# Side-chain replacements in a nanobody against a ribosomal subunit interface protein

Target, from a Spirochaetales ribosomal subunit interface protein: MRTDIKAVHFDLKDPTKEYLEKKFRKISYGERFIEDLHLTLTKENTSFTAEVNVHTHWGELFHLKEEAKDLVEAIDKLFDKLDYKIAKEKSKIQDHHVEKPEKE

Starting nanobody, numbered sequentially: DVQLVESGGGLVNPGGSLRLSCAASGRTMGPAAMGWFRQAPGKEREFVVAISLLGITKDAVSLEGRFTISRDNAKNTVYLQINSLRPEDTAVYYCASQGPGGPGLSANPEDYAYWGQGTLVTVSS

Here is the predicted structure of the unmutated complex.
Amino acid sequence: MRTDIKAVHFDLKDPTKEYLEKKFRKISYGERFIEDLHLTLTKENTSFTAEVNVHTHWGELFHLKEEAKDLVEAIDKLFDKLDYKIAKEKSKIQDHHVEKPEKE
Amino acid sequence: DVQLVESGGGLVNPGGSLRLSCAASGRTMGPAAMGWFRQAPGKEREFVVAISLLGITKDAVSLEGRFTISRDNAKNTVYLQINSLRPEDTAVYYCASQGPGGPGLSANPEDYAYWGQGTLVTVSS
Repeated sequence: MRTDIKAVHFDLKDPTKEYLEKKFRKISYGERFIEDLHLTLTKENTSFTAEVNVHTHWGELFHLKEEAKDLVEAIDKLFDKLDYKIAKEKSKIQDHHVEKPEKE
Repeated sequence: DVQLVESGGGLVNPGGSLRLSCAASGRTMGPAAMGWFRQAPGKEREFVVAISLLGITKDAVSLEGRFTISRDNAKNTVYLQINSLRPEDTAVYYCASQGPGGPGLSANPEDYAYWGQGTLVTVSS
């Protein structure tokens, strides 16, 4: 999994880096399904935005975004969504049904 | 299915500098912690320095900050800058990766799942 992380309008401090790395370790089960992961953390006027773009090995692209007043809270919310989305995308691929549109 | 390839070793004069590179191939660098170890002739493998995904580092205290690690996640490459080289720095230098789900920064070689073949650095005496 290729990983890129940006902090916009603020500097990541070491305690926050350690916390973020712990979050990445918890989704390590998903690393083999992800080709690229781009995380952006942005300081807004009164809040923080955490957003991620993920490109899977089978060509799916998804974007997740969370906002909170506290940076750690924004990270927590984003990684909860990310964990759920990775598990959902993994389940789709492990389903042996060939993807077939229901529309005709 | 990790392949780590070190390069940049060679013969250098005392007081010189050298930059080692470690190219990771396959799916293995990712968010993993990466490290440099070295092994001098007749000695056990020794921790040099490690770096986390976001650039937090851990150094061997005895090396007095002469060894600087960096990583380029976009290129799957780790670097070791060695300054003020001394004859006692003569060793084979190994790049190592913890792989997925590792414990983070560690000086313990048993915490590293993947190893390169090594590159020889020789400092003339």

All structures and binding changes described here are computed, not measured.

## 1. P31->T/L53->F

Against the starting design, P31->T/L53->F has the predicted binding advantage and becomes the incumbent. In CDR1, proline rests against target M1 and E31, whereas threonine meets target F24 and adds a hydrogen bond to E31. In CDR2, F53 keeps leucine's contacts with target T3, I5, E21 and F24, though not its backbone hydrogen bond to E21. The new hydroxyl, the larger aromatic surface or both may account for the gain.

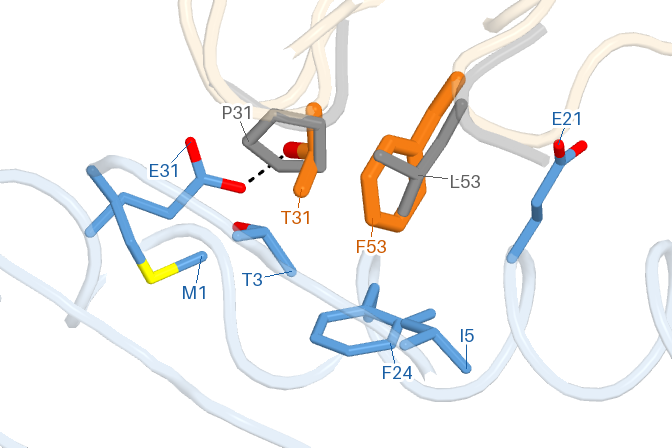
P31->T/L53->F near target T3, I5, F24 and E31, with old side chains gray, new ones orange and target residues blue. Dashes in these pictures mark polar contacts in a single prediction; a bond that most other predictions lack is treated as absent in the text.

## 2. S52->T/I56->R/E110->R

As a result of S52->T/I56->R/E110->R, predicted affinity increases, and the mutant is carried forward. T52 retains serine's hydrogen bond to target E21 and adds close packing. Like isoleucine, R56 lies along target K17 and E18, but it also reaches D14 and forms a salt bridge with E21, suggesting that positive charge suits this acidic stretch of helix. Binder position 110 makes no lasting contact. Among backbone hydrogen bonds, binder G101 gains one to target S28, while L54 loses one to E21.

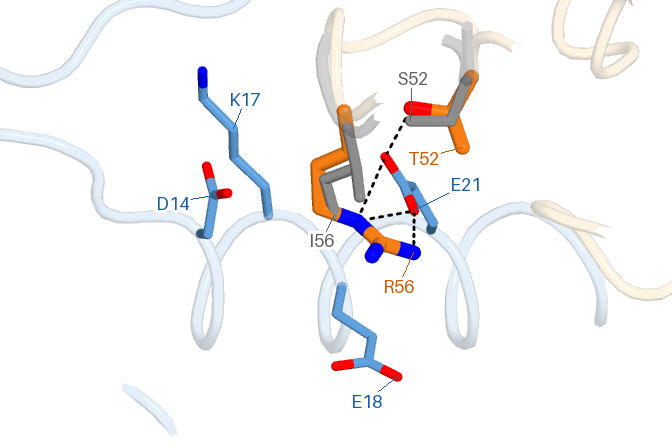
S52->T/I56->R beside target D14, K17, E18 and E21.

## 3. T31->E/L54->I

T31->E/L54->I greatly weakens predicted affinity, and no reliable complex is modelled. Glutamate would put a negative charge where threonine bonds to target E31. Isoleucine branches closer to the backbone and may fit poorly where L54 nestles among target I5, K17, L20 and E21.

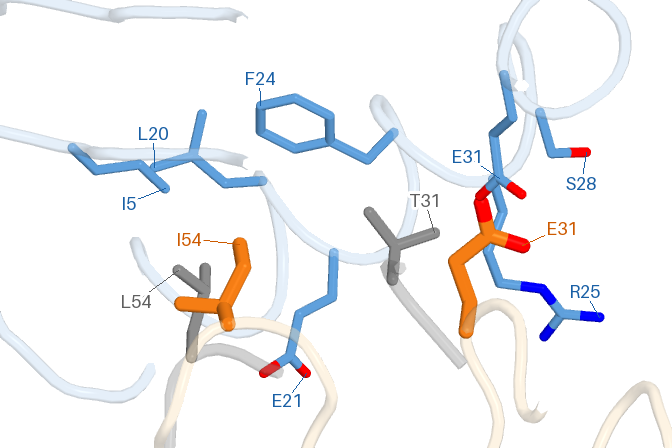
T31->E/L54->I with target I5, L20, F24 and E31.

## 4. L54->F/R56->A/P100->A

Applied to the incumbent, L54->F/R56->A/P100->A strongly disfavors predicted binding. The binder's placement becomes uncertain. Alanine cannot make R56's salt bridge, and phenylalanine may crowd the leucine site. P100, in CDR3, only grazes target S28 in the incumbent.

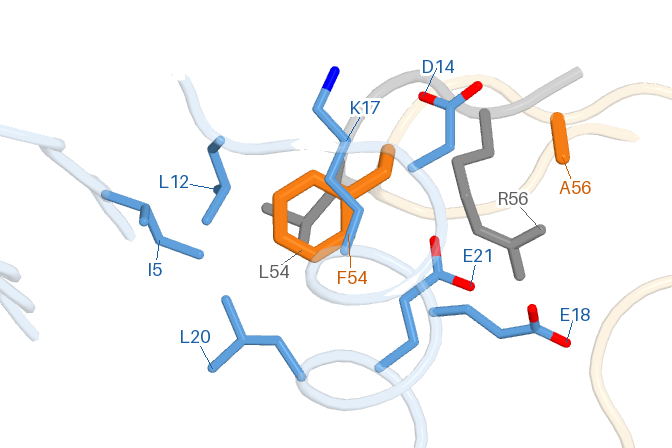
L54->F/R56->A with target I5, K17, L20 and E21.

## 5. T31->P/T52->S/Q98->G/G102->S

For T31->P/T52->S/Q98->G/G102->S, the computed verdict is a large loss. P31 touches target M1 and F24 but cannot donate a hydrogen bond to E31. S52 still bonds to target E21, without threonine's packing. The CDR3 replacements change no contacts, so the two reversions are the likelier cause, even though L54 recovers its backbone bond to E21.

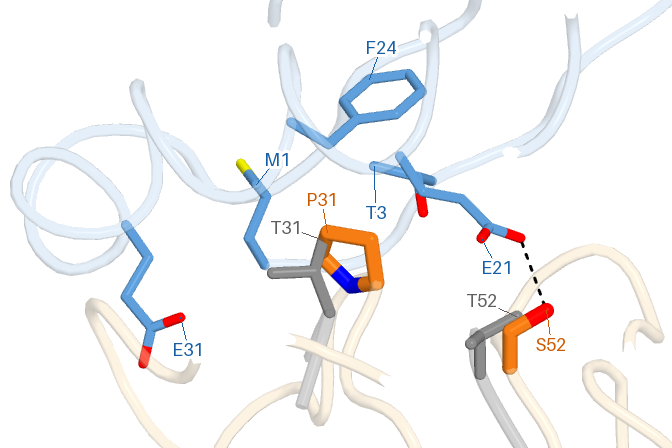
T31->P/T52->S near target M1, E21, F24 and E31.

## 6. L54->Y/G102->I/P103->Y

Between L54->Y/G102->I/P103->Y and the incumbent, the predicted advantage lies heavily with the incumbent. No dependable binding mode emerges. Tyrosine may be too bulky for the leucine site, while the CDR3 replacements could reshape a turn that only brushes target R25.

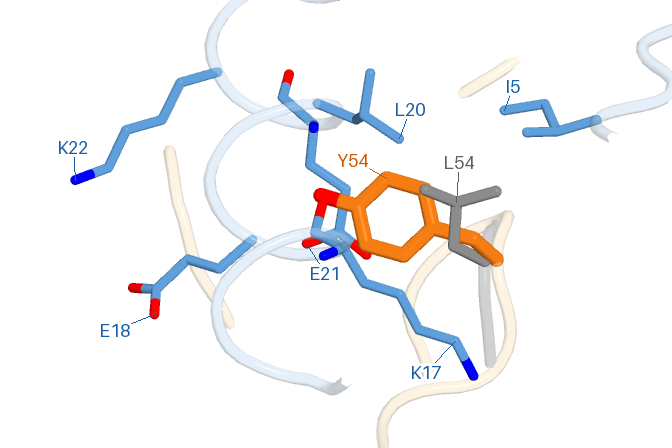
L54->Y, laid onto the earlier design's pose, with target I5, K17, L20 and E21.

## 7. T31->Q/R56->L/G101->S/G104->R

With T31->Q/R56->L/G101->S/G104->R, predicted affinity falls sharply, leaving no trustworthy arrangement of the chains. Leucine forfeits R56's salt bridge, and glutamine may be too long to reproduce T31's hydrogen bond. In CDR3, serine could disturb G101's backbone bond to target S28, and R104 brings like charge near target R25.

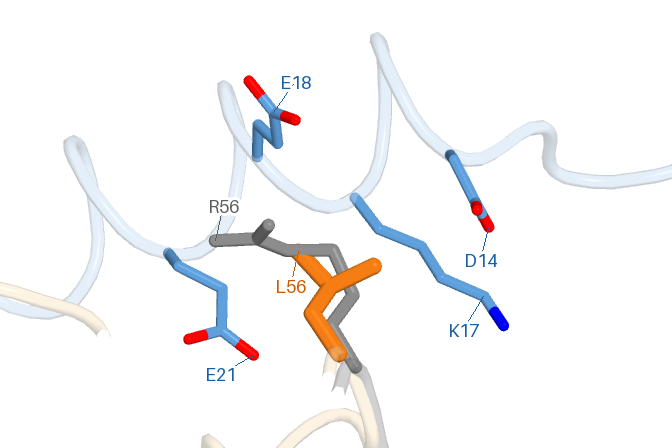
R56->L beside target D14, K17, E18 and E21.

## 8. A32->R/A33->T/M34->V/G99->P

A32->R/A33->T/M34->V/G99->P improves predicted affinity and becomes the incumbent. None of these positions touches the target consistently, before or after, and binder G101 loses its bond to target S28. The contacts therefore do not explain the gain. Proline and the branched residues might steady CDR3 and CDR1.

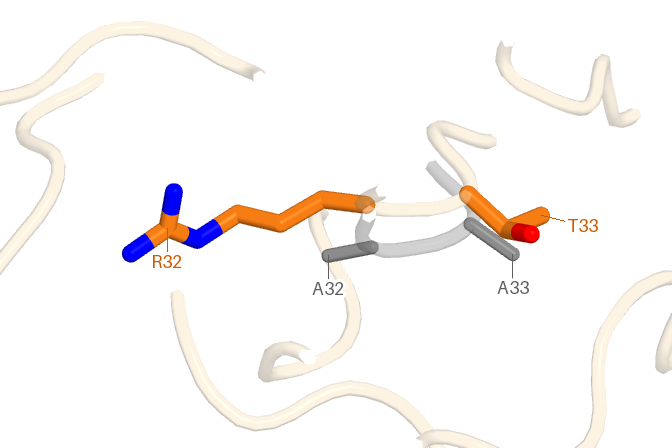
A32->R/A33->T, with no target residue close enough to be drawn.

## 9. R27->H/T31->W/L54->S/R56->D

Introducing R27->H/T31->W/L54->S/R56->D is predicted to disfavor binding strongly, and the complex cannot be modelled with confidence. Serine removes most of L54's hydrophobic surface, aspartate faces the acidic target residues that R56 complements, and tryptophan is far larger than T31. Binder R27 has only marginal contact with target R32 to lose.

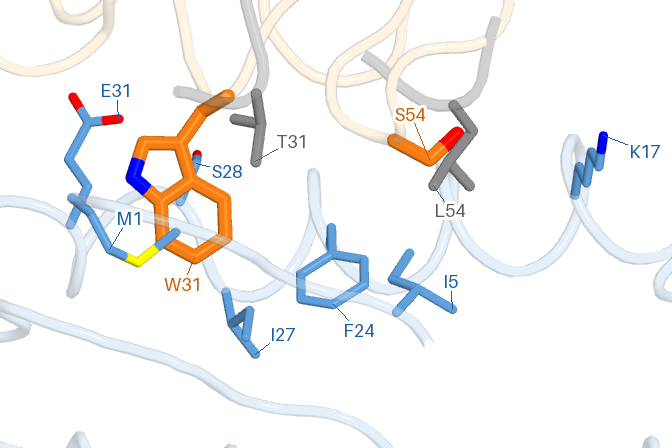
T31->W/L54->S with target I5, K17, F24 and E31.

## 10. L54->Y/R56->K/P100->K/G102->D

The prediction for L54->Y/R56->K/P100->K/G102->D is a large loss, with no credible docking. Lysine preserves the charge at binder position 56, but tyrosine again enlarges position 54, and two charges enter a lightly engaged part of CDR3. Their effects cannot be separated.

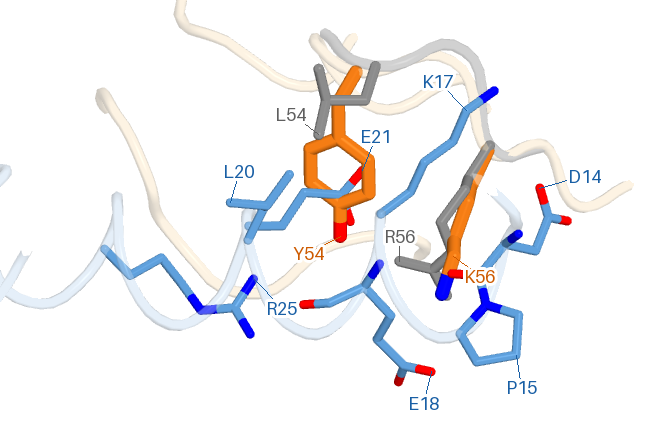
L54->Y/R56->K, laid onto the earlier design's pose, near target D14, K17, E18 and E21.

## 11. R27->N/G30->S/G101->L

R27->N/G30->S/G101->L roughly ties with the incumbent in predicted binding and is not retained. Three peripheral positions engage more closely: N27 meets target R2, S30 hydrogen-bonds to the backbone of target T3, and L101 covers target M1, F24, S28 and E31. Binder P100 and P103 also gain contacts. However, T31 trades its hold on target E31 for contact with T3, which may cancel the benefit.

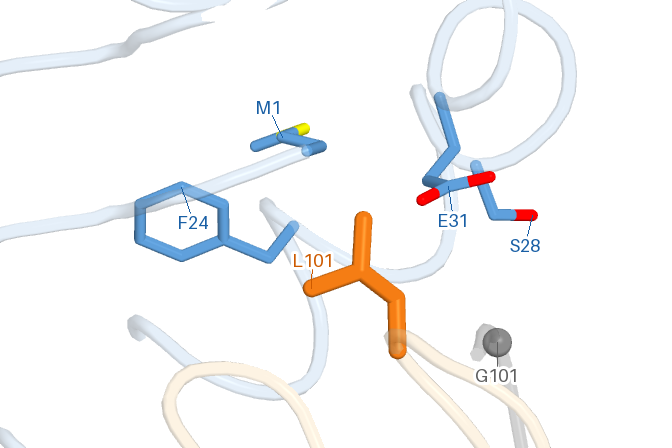
G101->L, with the old binder laid onto the new pose, near target M1, F24, S28 and E31.

## 12. T28->I/L54->Y/P100->I/G102->P

Following T28->I/L54->Y/P100->I/G102->P, predicted affinity drops steeply, and the binding geometry is unresolved. Of the residues replaced, only L54 has substantial target contacts. Tyrosine here accompanies a large loss with differing partner replacements, suggesting that its ring does not fit beside target I5 and L20.

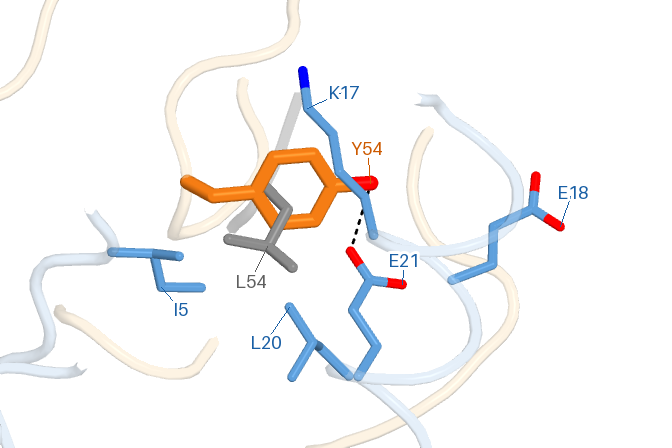
L54->Y with target I5, K17, L20 and E21.

## 13. R27->G/R56->K/P103->A/G104->A

R27->G/R56->K/P103->A/G104->A markedly weakens predicted affinity. K56 pairs with target E18, giving up arginine's bridge to E21 and its broader packing, and L54 loses its backbone bond to target K17. G27 and A104 make no lasting contact. Neither A103 against target R25 nor a new bridge from binder R32 to target E31 compensates. Charge alone thus seems insufficient at position 56.

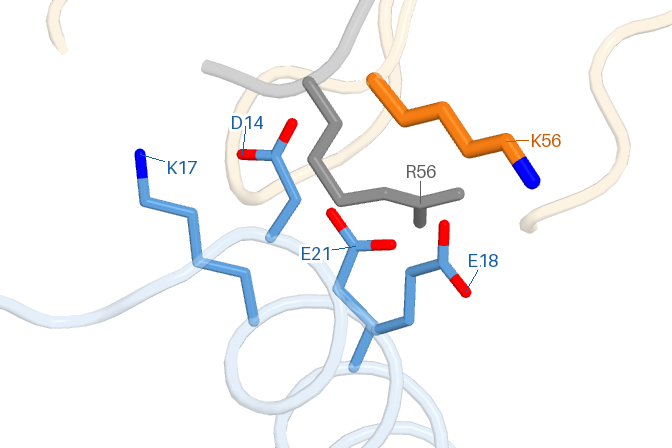
R56->K beside target D14, K17, E18 and E21.

## 14. R27->G/T28->S/F53->W/R56->I

Made on the incumbent, R27->G/T28->S/F53->W/R56->I strongly disfavors modelled binding. W53 keeps target T3 and F24 and adds I5, but leaves E21. I56 retains target K17 and E18 without the salt bridge or D14 contact. Binder positions 27 and 28 lose their faint contacts, and T31 its packing against target E31. Weaker side-chain engagement of E21 plausibly contributes.

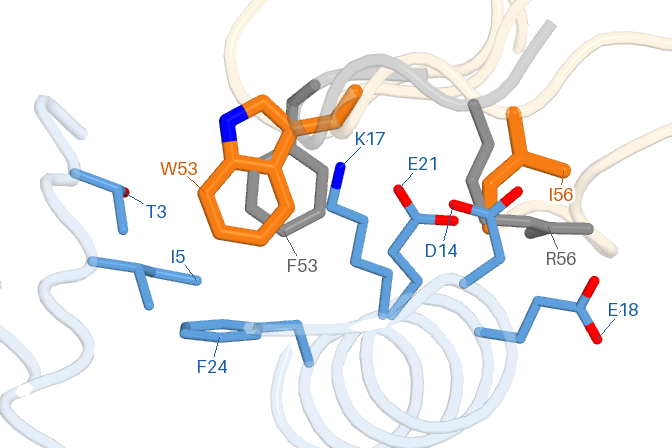
F53->W/R56->I with target T3, I5, K17, E21 and F24.

## 15. T52->S/F53->L

T52->S/F53->L returns a large predicted loss. S52 keeps the hydrogen bond to target E21, and L53 touches target T3, I5 and F24, but neither packs against E21 as its predecessor does. L54's restored backbone bond does not make up the difference, so enclosing this glutamate appears to matter more than adding hydrogen bonds to it.

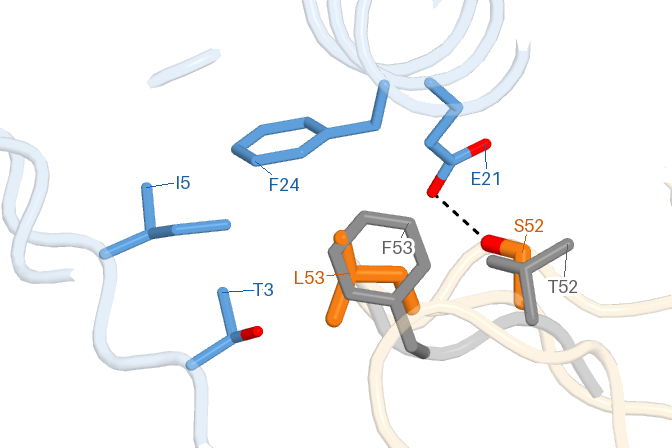
T52->S/F53->L with target T3, I5, E21 and F24.

## 16. T31->P/F53->W/R56->I/Q98->E

Against T31->P/F53->W/R56->I/Q98->E, the incumbent holds a wide predicted advantage. P31 lacks the hydrogen bond to target E31, W53 and I56 again relinquish E21, and E98 makes no steady contact. L54's backbone bond shifts from target K17 to E21. New links from binder R32 to target E31 and from G101 to target S28 apparently cannot offset these changes.

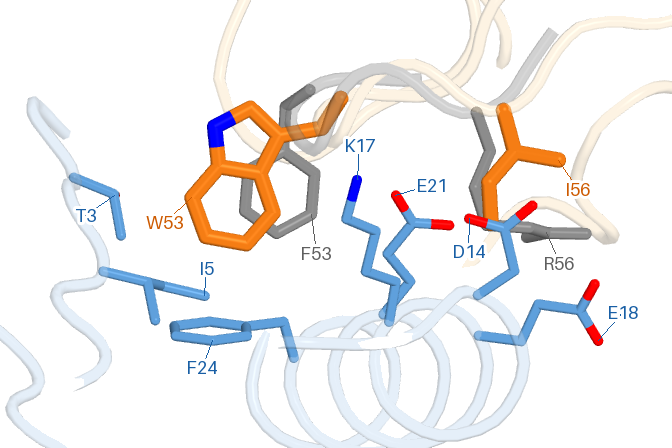
F53->W/R56->I near target T3, K17, E18, E21 and F24.

## What the predictions favor

The best design is mutant 8, which also carries the replacements of mutants 1 and 2. Its interface is modelled confidently, and its predicted binding far exceeds that of the start.

Final sequence: DVQLVESGGGLVNPGGSLRLSCAASGRTMGTRTVGWFRQAPGKEREFVVAITFLGRTKDAVSLEGRFTISRDNAKNTVYLQINSLRPEDTAVYYCASQPPGGPGLSANPRDYAYWGQGTLVTVSS

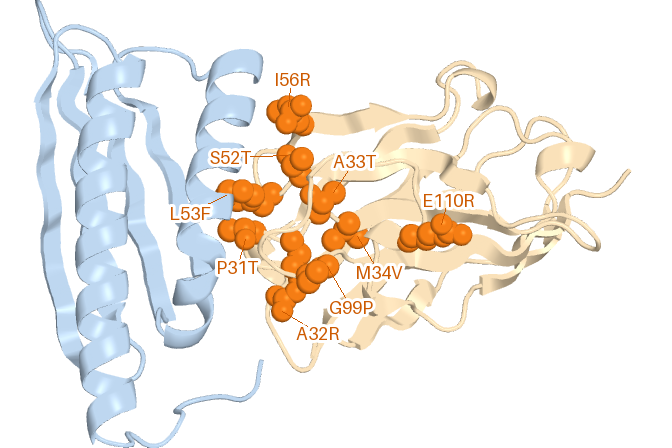
The final complex, with the target pale blue, the binder pale orange and side chains differing from the start as orange spheres.

Because replacements come in groups, individual preferences are inferred. The predictions favor a CDR2 that surrounds target E21: threonine at 52 to bond and pack, phenylalanine at 53 to span target T3, E21 and F24, and arginine at 56 to form the salt bridge while lying along D14, K17 and E18. Leucine at 54 suits the site by target I5 and L20. In CDR1, a small hydrogen-bond donor at 31 suits target F24 and E31. The R32/T33/V34/P99 set helps without steady contact.

The predictions argue against resizing or reshaping L54, exchanging R56 even for lysine, and placing tryptophan at 53 or proline, bulk or negative charge at 31. Extra peripheral contacts bring no predicted gain where these central interactions are given up.